Q: How does a binder grip a surface where greasy phenylalanines sit among charged side chains and loop backbone? That is the problem posed by this site on a bacterial pentapeptide repeat-containing protein.

The target sequence is: MGLRKPKSIKHNGTSLADILEAHERFFSGKDGGVRADLTGADLSYADLSGANLSGTILRNANLEGTDLRKAKLPGADLSGANLRKADLRNTDMTEAMLPGADLTEAQASGVEFFRCDLSNVNFQRAHLRNVNLRLANVSGAKFSGADMGVAILRETDLTGADLSGVELSTALLPRGFTLPQAAKKSA

The starting binder, a nanobody, is: QVQLQESGGGLVQPGGSLRLSCAASGFTISKSFMSWVRQAPGEGREWVSSIIGREGFTYYADSVKGRFTIARDNVKNTLYLLMDSLKSDDTAVYYCARQPRSSPEYDSWGQGTQVTVSS

A: It has to cover the nonpolar patches while finding partners for the polar groups it buries. All the structures and outcomes here are computed predictions, with no experimental measurement behind them. Residues are numbered sequentially along each chain, without an antibody numbering scheme. Each step mutates the parent, meaning the best binder so far.

Q: What happens with F33D, in CDR1?

A: It ranks far worse. In the parent, Phe33 rests against the target's Phe27, Arg35 and Gly55; with aspartate, no reliable binding arrangement is predicted. An acid might seem a good match for Arg35, but it probably cannot replace the nonpolar surface offered to Phe27.

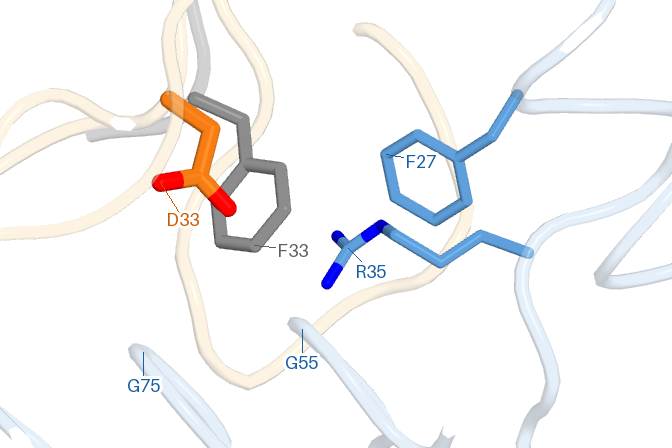
F33D is overlaid on the parent's pose near target Phe27, Arg35 and Gly55, with the old side chain gray, the new one orange and target residues blue. Throughout, dashed lines are the polar contacts of just the one model drawn; the text goes by what most predictions agree on, which may be fewer bonds.

Q: What about G53K and R54Y together, in CDR2?

A: The modelled interaction gets much weaker. The binder's Gly53 only grazes target Glu95, while Arg54 makes a backbone hydrogen bond to that glutamate and lies near the like-charged target Arg115. The variant cannot be placed with confidence. Lysine may crowd the space that glycine leaves free, but either mutation could be responsible.

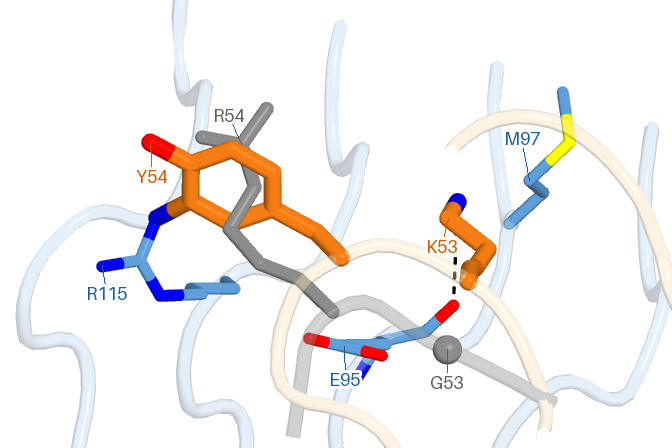
G53K and R54Y are shown with target Glu95, Met97 and Arg115.

Q: And R54D with Y59W, in the same loop?

A: This pair ranks better and becomes the parent. Asp54 keeps the backbone hydrogen bond to target Glu95 and turns the like-charge encounter with Arg115 into a salt bridge, although its own charge now sits near Glu95. Tyr59 lies against target Phe27, and the larger Trp59 touches both Phe27 and Ser54. Both changes look helpful, but this step cannot divide the credit.

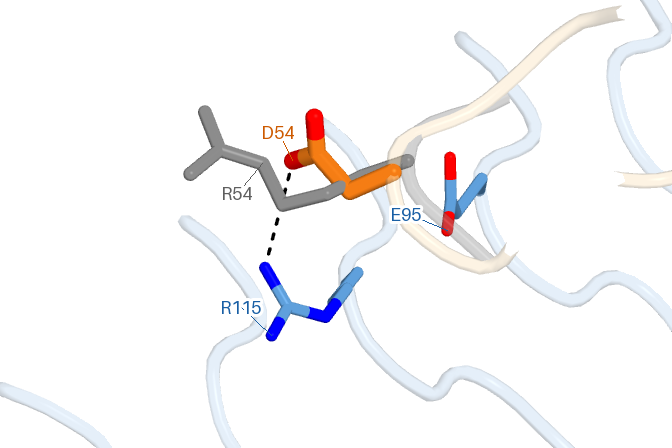
R54D is shown beside target Glu95 and Arg115.

Q: How does W59Q fare on that parent?

A: It ranks far worse. The tryptophan's contacts with target Phe27 and Ser54 give way to an uncertain complex. Glutamine is polar and flexible, and presumably a poor substitute for a broad ring lying against a phenylalanine.

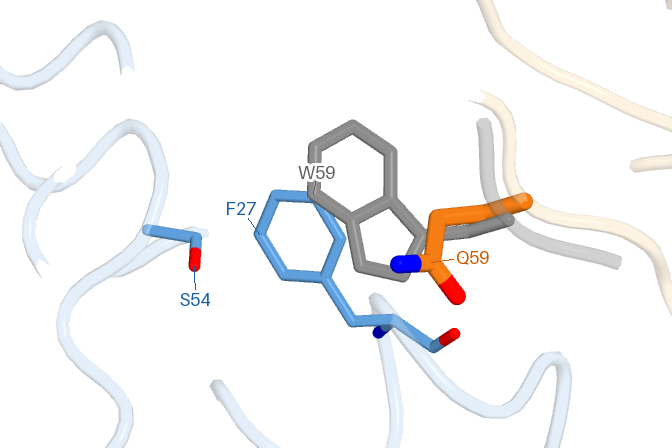
W59Q appears with target Phe27 and Ser54.

Q: What does R101L do in CDR3?

A: It greatly weakens the modelled interaction. The binder's Arg101 hydrogen-bonds to the backbone of target Gly75 and Glu95, leans on Gly75 and Met97, and makes a backbone hydrogen bond to Arg35. With leucine, no dependable fit emerges. The likely loss is arginine's long reach and its ability to donate hydrogen bonds to backbone carbonyls.

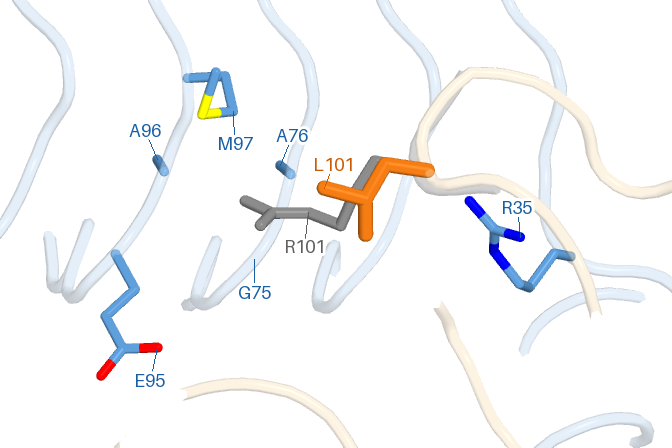
R101L is shown among target Arg35, Gly75, Glu95 and Met97.

Q: Suppose F33V accompanies R101L?

A: Again the design ranks far worse. Phe33's contacts with target Phe27, Arg35 and Gly55 are at stake along with Arg101's hydrogen bonds, and the variant has no trustworthy placement. Since R101L is already damaging alone, this says little about valine except that it offers no rescue.

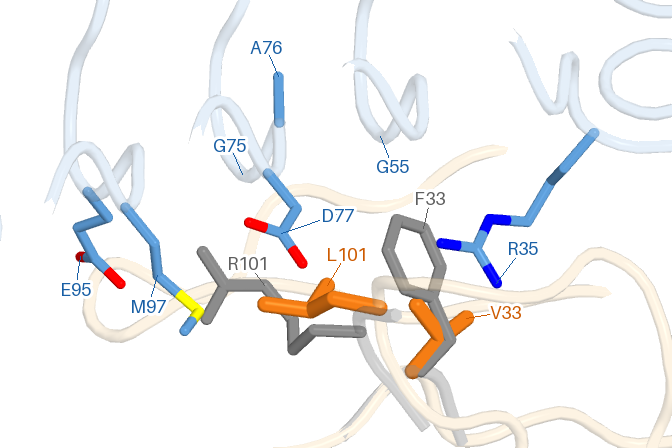
F33V and R101L are overlaid on the parent's pose near target Arg35, Gly55, Gly75, Glu95 and Met97.

Q: What comes of E55R in CDR2 with S102D in CDR3?

A: The modelled interaction gets weaker, so the parent stays. Its Glu55 touches target Glu95 and Phe114 and forms a salt bridge with Arg115. Arg55 keeps the Phe114 contact and a backbone hydrogen bond to Glu95, but loses the bridge. Position 102 only skims target Ile57, Arg59 and Asp77, as either serine or aspartate. A positive charge may be unwelcome in the region of Arg115, or a negative one near Asp77; the pair leaves that open.

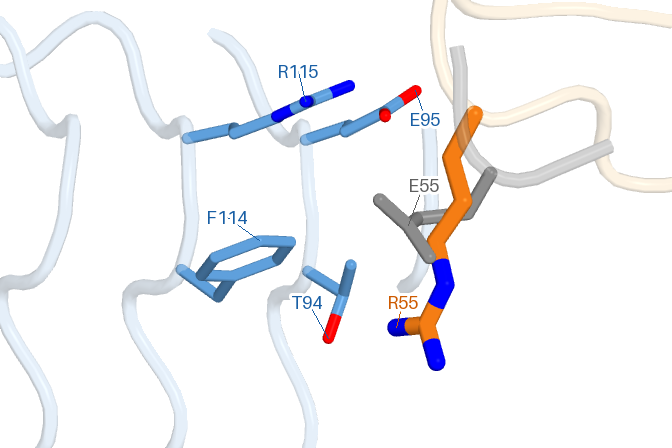
E55R is shown with target Thr94, Glu95, Phe114 and Arg115.

Q: What if W59Y restores the original tyrosine?

A: That ranks worse, which shows that tryptophan contributes in its own right. Here both rings touch target Phe27 and Ser54, so the contact partners do not explain the difference. The larger indole may simply cover them more fully.

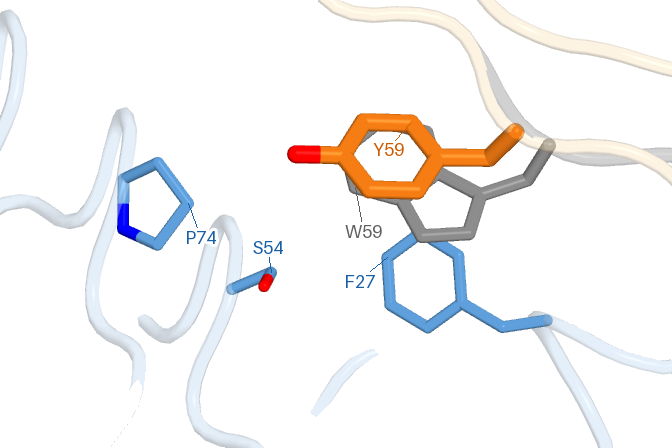
W59Y appears beside target Phe27, Ser54 and Pro74.

Q: And W59L combined with S103N, in CDR3?

A: The result is a much weaker modelled interaction. In the parent, Trp59 covers target Phe27 and Ser54, and Ser103 makes a backbone hydrogen bond to Arg35. Where the variant sits is uncertain. Losing the ring is a plausible cause, given the other substitutions at position 59, though asparagine may share the blame.

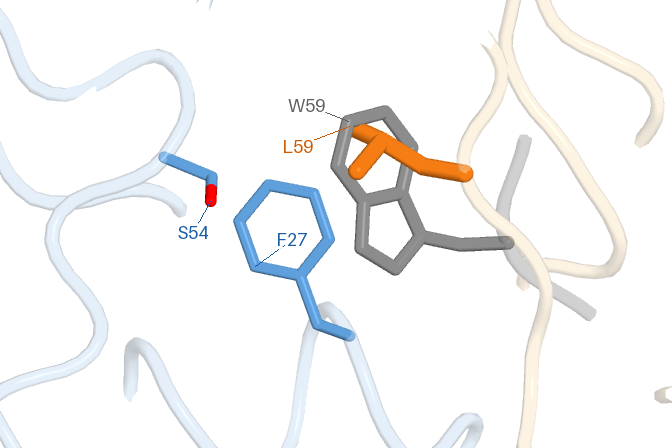
W59L is shown with target Phe27 and Ser54.

Q: How do G53S and E55V do together in CDR2?

A: They rank far better, and both are carried forward. Where Gly53 scarcely reaches target Glu95, Ser53 hydrogen-bonds to it. Val55 keeps the contact with target Phe114 and removes a negative charge beside Glu95, while giving up the backbone hydrogen bond to that residue and the salt bridge with Arg115.

Other contacts shift too. The binder's Ile52 now meets target Ser54 and Pro74, and framework Arg72 forms a salt bridge with Glu95. Meanwhile, Glu95 loses its backbone hydrogen bond with binder Asp54 and its contact with Phe57. Giving this target acid a hydroxyl and a positive partner in place of a neighbouring acid may explain the gain, but neither mutation is isolated.

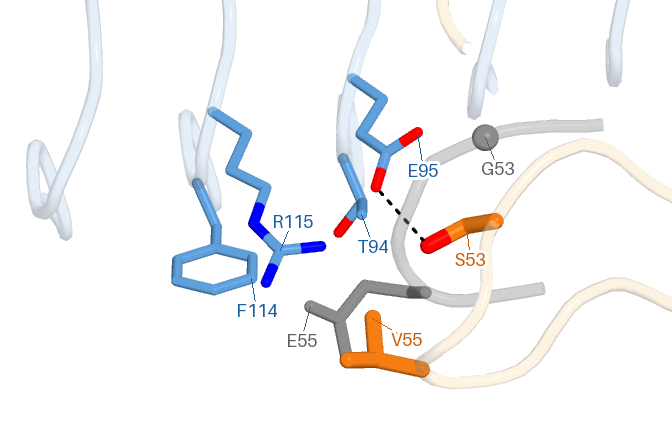
G53S and E55V are shown with target Thr94, Glu95, Phe114 and Arg115.

Q: What about F57Y in CDR2 with P104I in CDR3?

A: The ranking is about the same, and the parent is kept. Phe57 touches target Pro74, Asp92 and Thr94; tyrosine adds a hydrogen bond to Asp92 but loses Thr94. Pro104 touches target Val34, Arg35, Asp37 and Ile57, of which isoleucine retains Val34 and Arg35. The backbone hydrogen bond from binder Pro100 to Arg35 also disappears. These changes may cancel, or each may matter little.

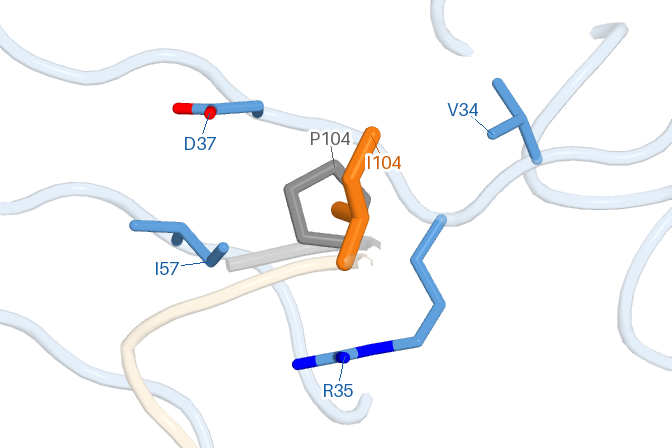
P104I appears with target Val34, Arg35, Asp37 and Ile57.

Q: What follows from D54K with P104D?

A: The modelled interaction becomes far weaker. The parent has Asp54 bridged to target Arg115 and Pro104 nestled against a patch that includes Asp37, whereas the variant yields no convincing complex. Lysine would face a positive charge and aspartate a negative one, so repulsion is plausible at either site. The starting design does accommodate Arg54, however, so a positive charge there may not be the whole explanation.

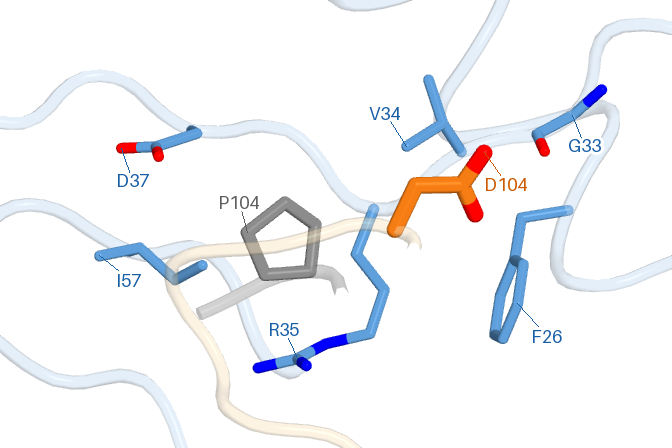
P104D is overlaid on the parent's pose near target Val34, Arg35, Asp37 and Ile57.

Q: And Y106K, further along CDR3?

A: It ranks far worse. Tyr106 merely brushes target Phe26, yet the lysine variant cannot be reliably positioned. So faint a contact does not explain the loss. Perhaps tyrosine supports the shape of CDR3.

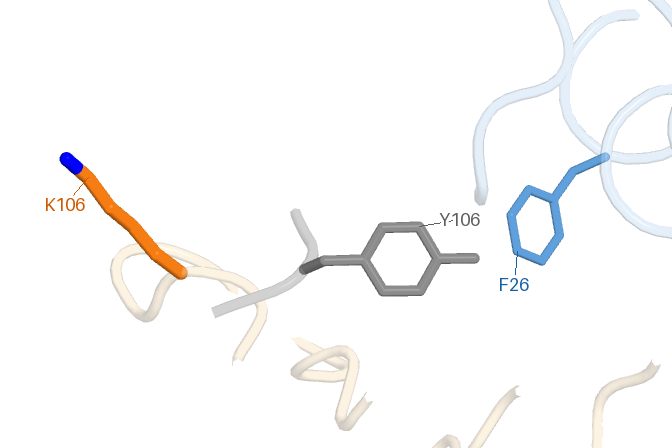
Y106K is overlaid on the parent's pose beside target Phe26.

Q: What does P104I do by itself?

A: It leaves the ranking essentially unchanged and is not adopted. As before, isoleucine keeps target Val34 and Arg35 but loses Asp37 and Ile57, and binder Pro100 loses its backbone hydrogen bond. The position evidently has some latitude, and the comparison suggests that F57Y is close to neutral too.

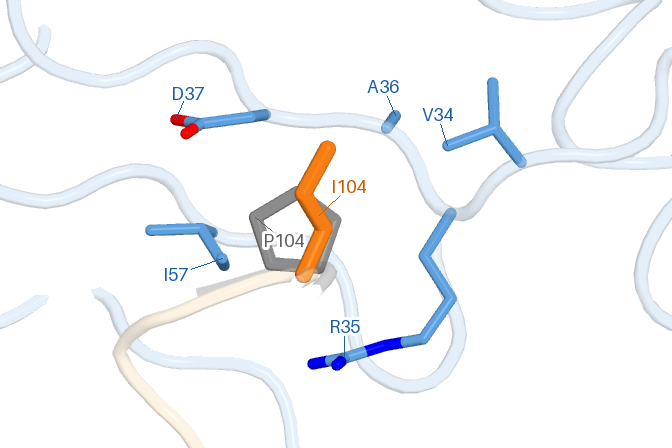
P104I is shown among target Val34, Arg35, Ala36, Asp37 and Ile57.

Q: Back in CDR1, how does F33L fare?

A: The modelled interaction gets stronger, making this the new parent. Phe33 at this stage touches target Phe26, Phe27 and Arg35, and Leu33 touches the same residues, so the contacts alone do not account for the gain. Leucine stays hydrophobic, unlike aspartate, and may settle into the space more easily than a rigid ring.

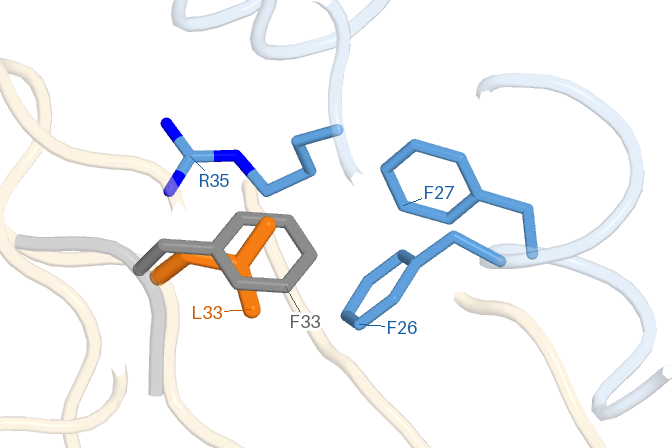
F33L appears with target Phe26, Phe27 and Arg35.

Q: Which design is best overall?

A: The one carrying F33L, G53S, R54D, E55V and Y59W. It ranks far better than the start, and its interface is predicted with confidence.

Its sequence is: QVQLQESGGGLVQPGGSLRLSCAASGFTISKSLMSWVRQAPGEGREWVSSIISDVGFTWYADSVKGRFTIARDNVKNTLYLLMDSLKSDDTAVYYCARQPRSSPEYDSWGQGTQVTVSS

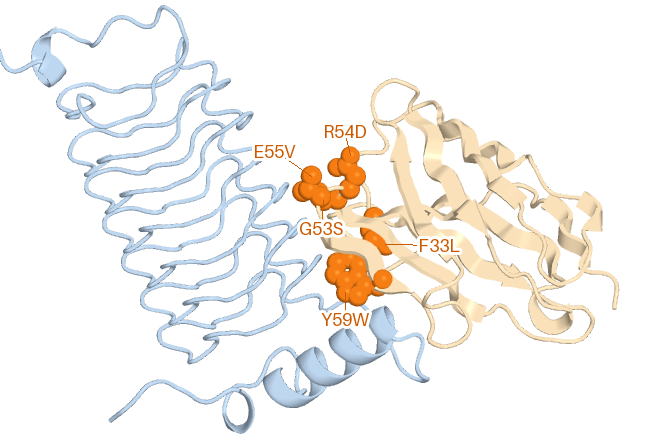
The whole final complex is shown with the target pale blue, the binder pale orange and the side chains that differ from the start as orange spheres.

Q: So what does this target want from a binder?

A: The predictions favor nonpolar cover around target Phe26 and Phe27, with leucine at binder position 33 and tryptophan at 59, alongside framework Trp47. Around target Glu95, Phe114 and Arg115, they favor a combination: a small hydrogen-bonding side chain at binder position 53, an acid at 54 and a compact hydrophobic residue at 55, with Arg72 pairing with Glu95. In CDR3, they favor keeping Arg101 to reach the target's backbone, while the loop's own backbone holds target Arg35.

Binder position 104 tolerates isoleucine, with or without tyrosine at 57, for no clear gain. The predictions argue against aspartate at 33, smaller side chains at 59, leucine at 101 and lysine at 106. Positive charges at 53 to 55 and an acid at 104 also look unfavorable, though that evidence comes only from paired mutations.